# Nanobody changes against a Bosea DUF4167 protein

The starting design was a nanobody whose CDR2 and CDR3 loops lay across the helices of its target, a DUF4167 domain-containing protein from unclassified Bosea. Nothing was measured; all structures and effects on binding were computed predictions.

Target sequence: MNDRRPRTQMSRPAPRPQRGSLGPAAMRQAYERCLTLAQAAALAGDRIEAERHYQQAEHYLRSLAEERAA

Starting nanobody: EVKLVESGGGLVQPGGSLRLSCAASGGISRNSIDGWYRQTPGKQRDLVADILRFGSTKYGDSVKGRFTISRDNTKNTVYLQMNSLKPEDTAVYYCARLIVYFGGGPIDPPDYWGQGTQVTVSS

Numbering ran sequentially along each chain, not by an antibody scheme. CDR2 gathered around target Glu58 and Arg62, while CDR3 covered a largely hydrophobic surface including target Tyr31, Leu61 and Leu64. Salt bridges reached target Arg62, Glu66 and Arg68. Every change was made in the binder, and each mutant was built from and compared with the running best, initially the starting design.

## CDR2 and CDR3 across the helices

The first mutant was Ser56Lys+Val100Thr+Phe102Trp. Ser56 had hydrogen-bonded to target Glu58 and Arg62, Val100 had rested on target Leu61, Leu64 and Ala65, and Phe102 on target Arg28, Tyr31 and Leu64. This variant was predicted to bind far worse. The model could not place it reliably, but lysine beside an arginine, a hydroxyl among leucines and a larger ring were all plausible liabilities.

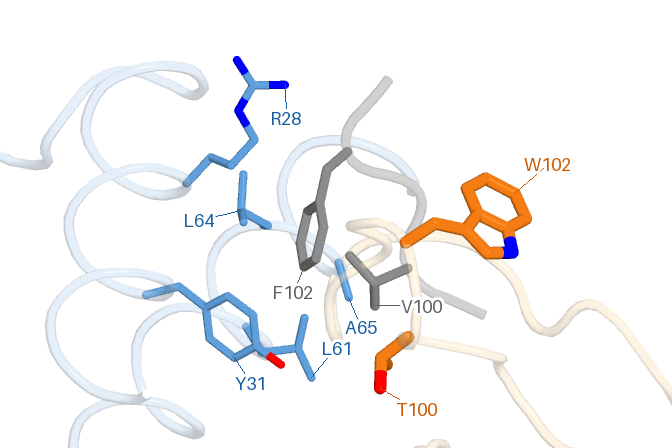
Phe102Trp and Val100Thr laid onto the earlier pose, with old side chains gray, new ones orange, and target Arg28, Tyr31, Leu61, Leu64 and Ala65 blue. Here and below, any dashes link polar atoms that lie close in one sampled model; the description keeps to bonds found in a majority of the models.

Leu52Ala+Pro109Leu shortened a leucine touching target Glu58, Leu61 and Arg62, and replaced a proline with no lasting contact. In its presence, modelled binding appeared about the same, and the starting design was kept. Ala52 reached only Glu58, Leu109 found no steady partner, and binder Ser56 gained a hydrogen bond to Glu58. The leucine's bulk seemed dispensable.

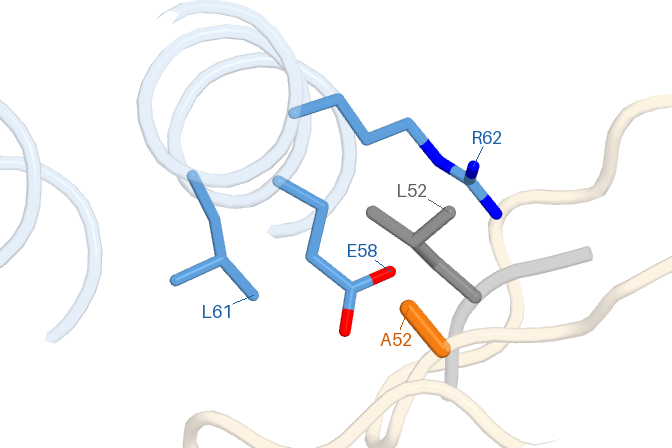
Leu52Ala beside target Glu58, Leu61 and Arg62.

Tyr101His+Phe102Tyr+Asp108Gly altered the ring lying on target Tyr31 and both partners of target Arg68, which had a backbone hydrogen bond with Tyr101 and a salt bridge with Asp108. Basically, this pushed predicted binding downward. No dependable pose emerged, though losing the negative charge or adding a hydroxyl in hydrophobic surroundings could have contributed.

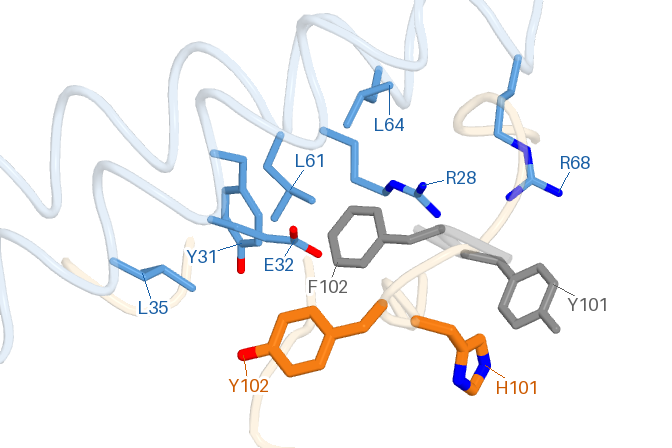
Phe102Tyr and Tyr101His laid onto the earlier pose, near target Arg28, Tyr31, Leu64 and Arg68.

Arg30Ile+Ser56His replaced a CDR1 arginine leaning on target Leu35 and the serine linking target Glu58 and Arg62. What the pair did was reduce computed binding. Its placement was uncertain; histidine may have been too large for the serine's niche, but neither change was tested alone.

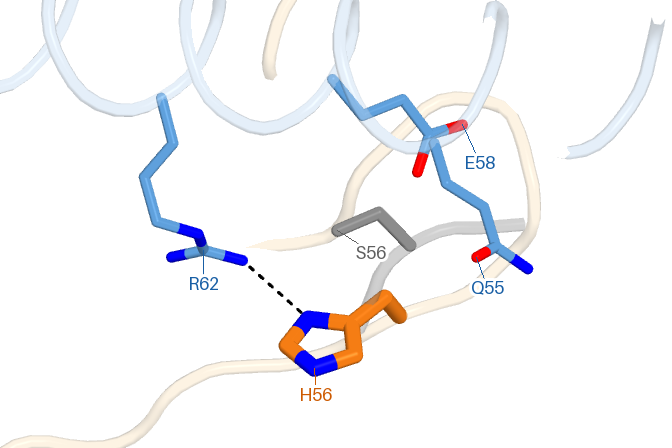
Ser56His among target Gln55, Glu58 and Arg62.

Asp50Trp+Arg53Val+Asp108Ser removed the aspartates paired with target Arg62 and Arg68, along with an arginine that had a backbone hydrogen bond to target Glu58. The mutant probably bound worse, by the model's estimate. Its contacts were unresolved, and lost charge pairing was a reasonable suspect.

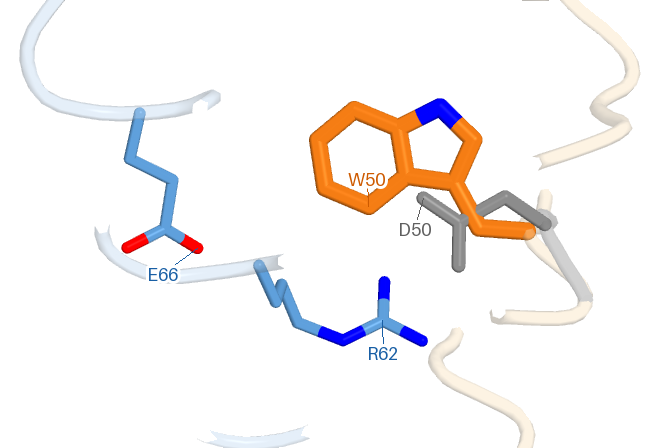
Asp50Trp laid onto the earlier pose, near target Arg62 and Glu66.

Ser32Gly+Ser56Gln+Phe102Tyr changed a CDR1 serine without a steady contact, the serine bonded to target Glu58 and Arg62, and the ring against target Arg28, Tyr31 and Leu64. With these changes, predicted binding appeared diminished. There was no trustworthy pose, although the result echoed earlier mutants that enlarged binder positions 56 and 102.

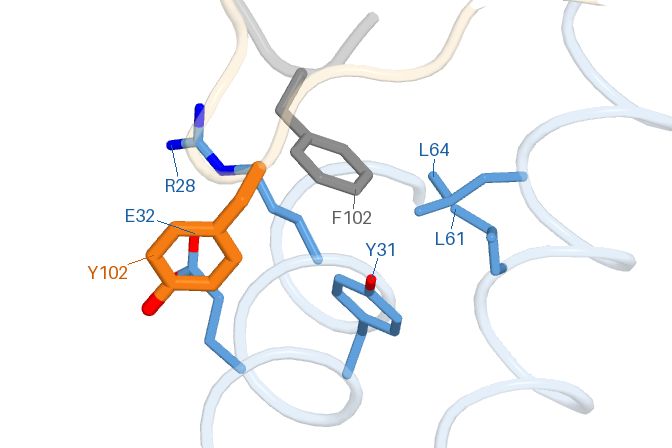
Phe102Tyr laid onto the earlier pose, among target Arg28, Tyr31, Glu32, Leu61 and Leu64.

## CDR2 around target Glu58 and Arg62

In Leu52Ile+Thr57Ile, the old leucine had lain against target Glu58, Leu61 and Arg62, while the threonine had only grazed Arg62. Basically, the pair moved expected binding downward. The pose was unsettled. Isoleucine branches closer to the backbone than leucine, which might have strained the loop at position 52.

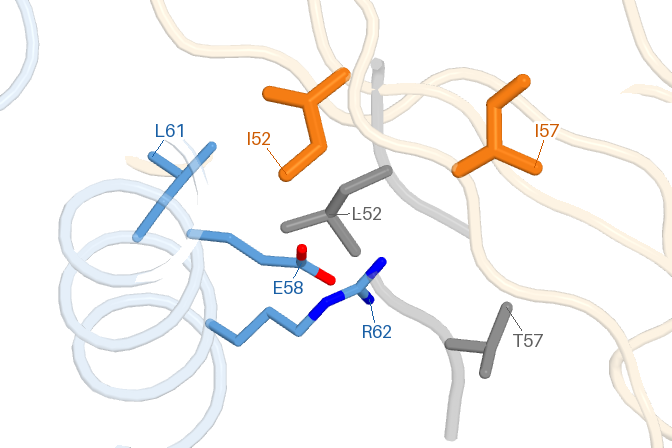
Leu52Ile and Thr57Ile beside target Glu58, Leu61 and Arg62.

Arg53Lys+Lys58Val exchanged the arginine with a backbone bond to target Glu58 and a lysine that lay along target Arg62 and paired with target Glu66. What this did was cut predicted binding sharply. No reliable geometry was available, but valine could not form the salt bridge, a plausible part of the loss.

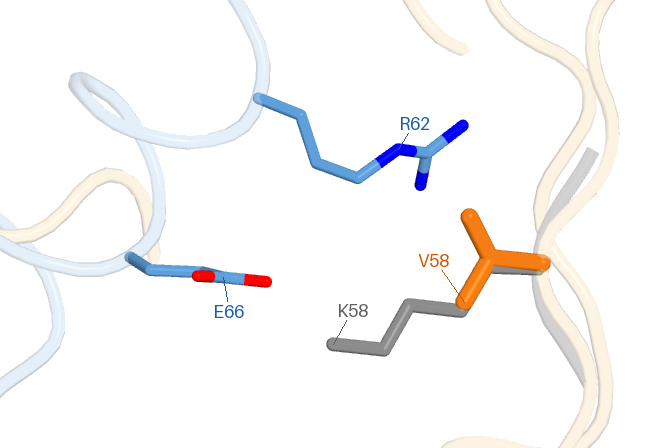
Lys58Val laid onto the earlier pose, near target Arg62 and Glu66.

Ser32Gly+Leu52Ile revisited the serine with no steady partner and the leucine on target Glu58, Leu61 and Arg62. This variant was expected to bind worse, so the starting design remained the running best. It could not be positioned with confidence. Both changes had appeared in other losing mutants, leaving the blame unassigned.

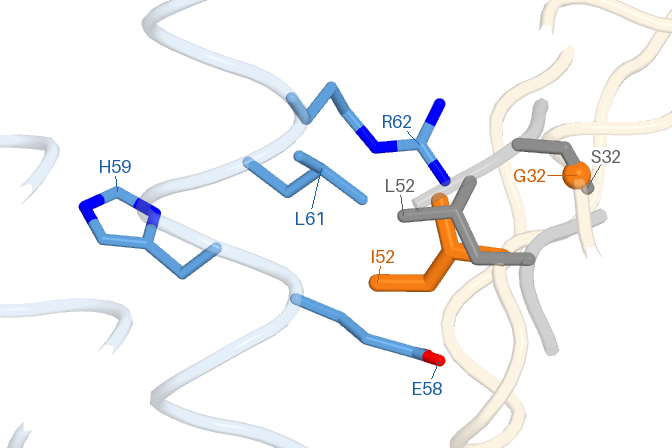
Leu52Ile and Ser32Gly laid onto the earlier pose, with target Glu58, His59, Leu61 and Arg62.

## The hydrophobic surface and its flanking loops

Val100Ile+Pro109Leu enlarged the valine on target Leu61, Leu64 and Ala65 and replaced a proline lacking steady contact. In their presence, modelled binding appeared enhanced, and this mutant became the running best. Ile100 kept the same partners and Leu109 had none, but the pose shifted: binder Phe102 reached target Met27, and it and binder Gly104 gained backbone hydrogen bonds to target Arg68. Fuller hydrophobic packing or a freer loop might have reseated CDR3.

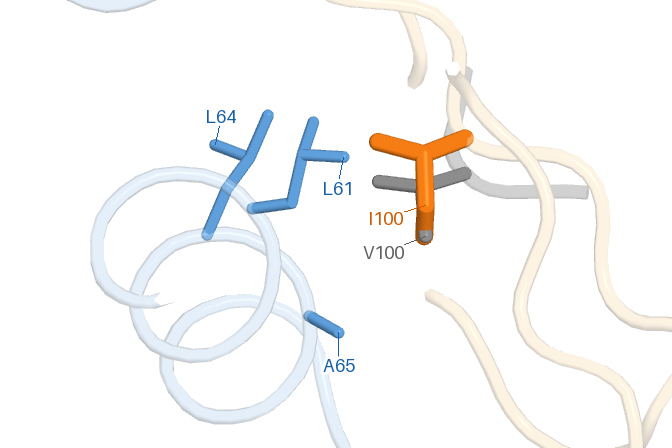
Val100Ile against target Leu61, Leu64 and Ala65, with the old binder laid onto the new pose.

Arg53Tyr+Pro110Ile changed the arginine with a backbone bond to target Glu58 and another proline without a lasting contact. Basically, this pushed predicted binding upward, and both changes were carried forward. Tyr53 kept the backbone bond, and Ile110 found no steady partner.

The pose moved again. Binder Ser56 gained a hydrogen bond to target Glu58, binder Ile107 met target Pro24, and binder Lys58 traded a close approach of like charges for packing against target Arg62. Backbone bonds from binder Gly55 to Glu58 and binder Tyr101 to target Arg68 disappeared. The benefit therefore seemed indirect, arising from how the loops sat.

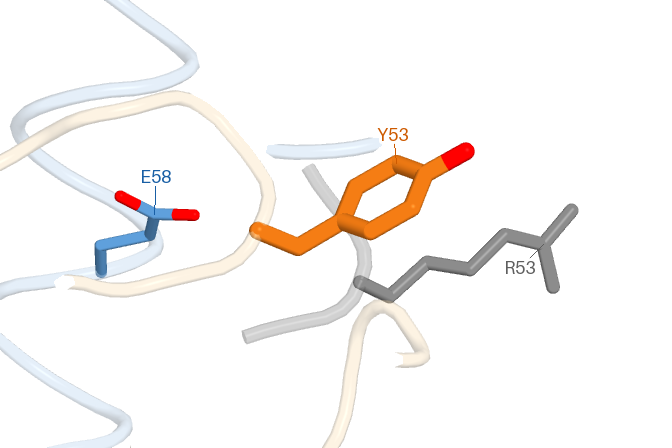
Arg53Tyr beside target Glu58.

Phe54Met+Phe102Tyr changed one ring lying on target Leu35, Tyr54 and Glu58, and another on target Arg28, Tyr31, Leu61 and Leu64. What the pair did was greatly reduce computed binding. Met54 lost Leu35 and picked up the polar target residues Glu51 and Gln55, while Tyr102 retained only Arg28. Binder Ser56 also lost its hydrogen bonds to Glu58. New contacts from binder Arg30 and Leu109 apparently could not make up for these losses.

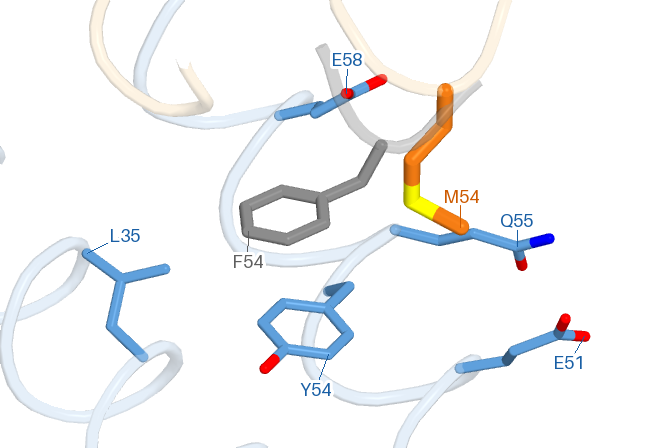
Phe54Met among target Leu35, Glu51, Tyr54, Gln55 and Glu58.

## CDR3 near target Arg68, CDR2 near target Glu58

In Leu52Ala+Ile107Val+Leu109Ile, Leu52 had touched target Glu58, Leu61 and Arg62. Ile107 had touched target Pro24 and Leu64, with a backbone bond to target Arg68, on which Leu109 now rested. The variant was predicted to bind about equally and was not kept. Ala52 retained only Glu58, Val107 let go of Pro24, and Ile109 added target Ala65, so small gains and losses may have cancelled.

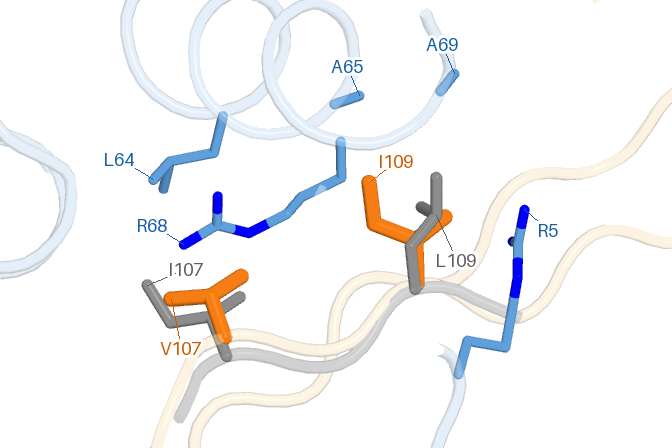
Ile107Val and Leu109Ile near target Leu64, Ala65, Arg68 and Ala69, with the old binder laid onto the new pose.

Leu52Ala+Pro106Gly+Ile107Val trimmed the same leucine by target Glu58 and isoleucine by target Leu64, and replaced a proline with no steady contact. With this combination, modelled binding appeared enhanced, making it the running best. Ala52 again touched only Glu58, Gly106 brushed target Arg28, and Val107 lay against target Leu64 and Arg68 with its backbone bond intact. Glycine may have let CDR3 settle, although this mutant also differed from the previous one in keeping Leu109.

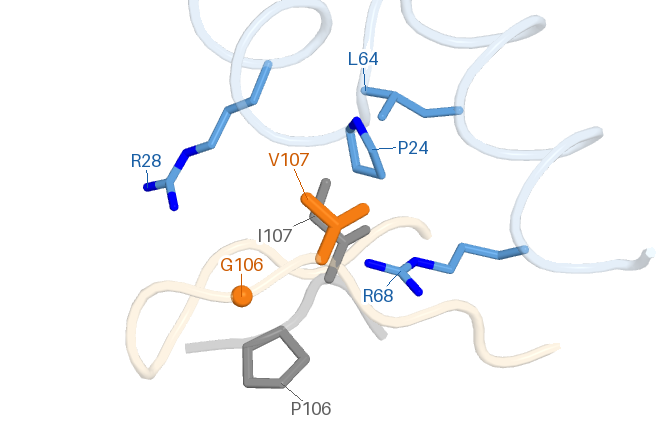
Ile107Val and Pro106Gly with target Pro24, Arg28, Leu64 and Arg68.

Gly55Asp+Ser56Ala replaced a glycine skimming target Glu58 and the serine hydrogen-bonded to target Glu58 and Arg62. Basically, the pair drove predicted binding far downward. No convincing pose remained. Alanine lacked the bonding hydroxyl, and aspartate might have repelled Glu58 or distorted the turn.

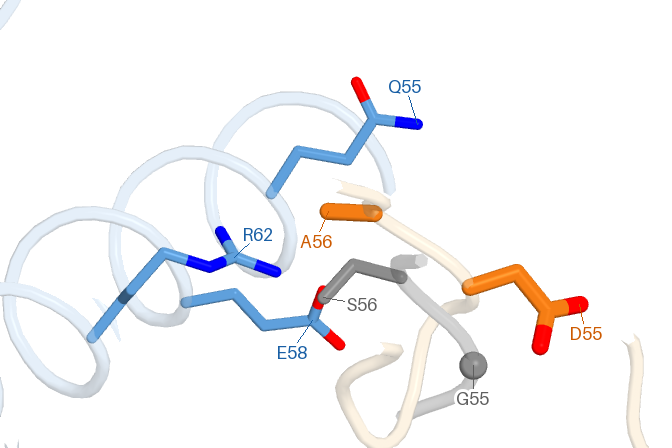
Ser56Ala and Gly55Asp near target Gln55, Glu58 and Arg62.

Asn31Val+Leu109Glu changed an asparagine in faint contact with target Tyr31 and Leu61, and the leucine against target Arg68 and Ala69. What these changes did was lower expected binding. Val31 stayed just as peripheral, while Glu109 touched Arg68 without a salt bridge and lost Ala69. Nonpolar packing perhaps suited this spot better than an opposite charge, though Val31 could also have contributed.

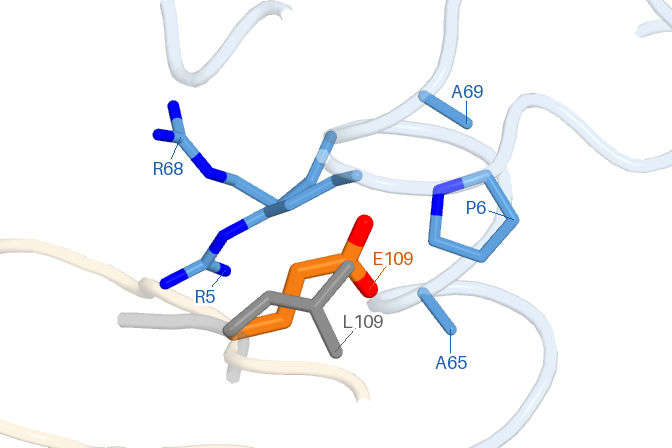
Leu109Glu near target Arg5, Ala65, Arg68 and Ala69, with the old binder laid onto the new pose.

Ala52Leu+Leu109Ile+Ile110Pro changed the alanine on target Glu58, the leucine on target Arg68 and Ala69, and an isoleucine with no steady contact. The variant was predicted to bind far worse. Leu52 regained target Leu61 and Arg62, but the pose shifted and binder Ile33 lost those same partners. Ile109 made no lasting contact, binder Ser56 lost a hydrogen bond to Glu58, and the charge of binder Lys58 again approached Arg62. This partly undid the rearrangement seen with Arg53Tyr+Pro110Ile, suggesting, without proving, a role for position 110.

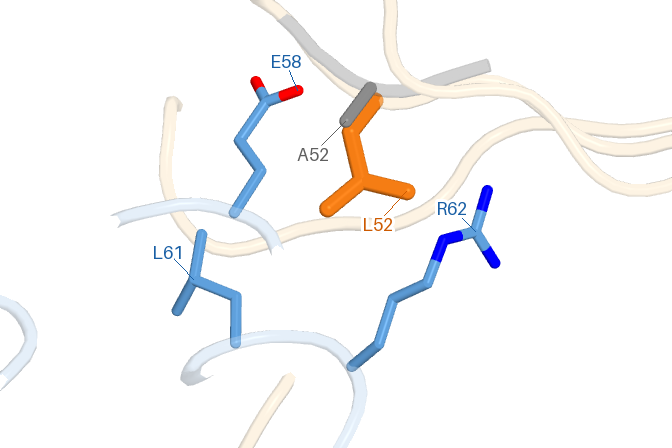
Ala52Leu beside target Glu58, Leu61 and Arg62.

## The whole interface

The overall best carried Leu52Ala+Arg53Tyr+Val100Ile+Pro106Gly+Ile107Val+Pro109Leu+Pro110Ile. It was predicted to bind far better than the starting design, with moderate confidence in its modelled interface.

Final nanobody: EVKLVESGGGLVQPGGSLRLSCAASGGISRNSIDGWYRQTPGKQRDLVADIAYFGSTKYGDSVKGRFTISRDNTKNTVYLQMNSLKPEDTAVYYCARLIIYFGGGGVDLIDYWGQGTQVTVSS

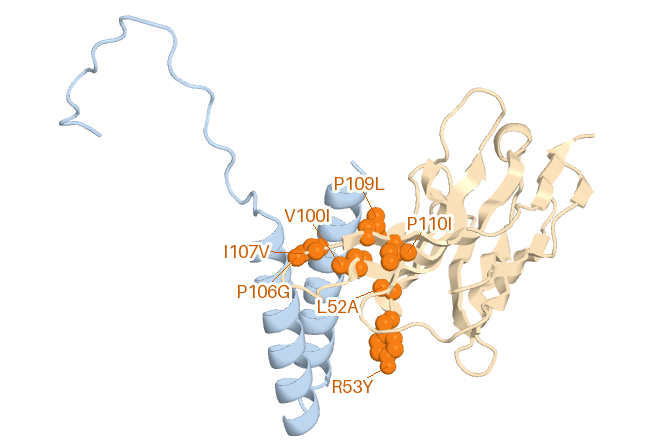
The final complex, with the target pale blue, the binder pale orange and side chains that differ from the start as orange spheres.

In CDR2, the predictions favored a compact, polar fit around target Glu58 and Arg62: Gly55 and the small hydroxyl of Ser56, with alanine sufficient at position 52 and Tyr53 keeping a backbone bond. They also favored retaining binder Asp50 opposite target Arg62 and binder Lys58 opposite target Glu66. The preferred hydrophobic contacts were binder Phe54 on target Leu35 and Tyr54, binder Ile100 on target Leu61 and Ala65, binder Phe102 on target Arg28, Tyr31 and Leu64, and binder Val107 and Leu109 around target Arg68.

Every predicted improvement included replacing a CDR3 proline that made no steady contact, suggesting that loop shape mattered alongside contact chemistry. The predictions disfavored combinations that replaced binder Ser56 or either contacting phenylalanine, removed salt bridges, or placed isoleucine at position 52 or glutamate at 109. Because changes always came in groups, these preferences were firmer for the combinations than for any single residue.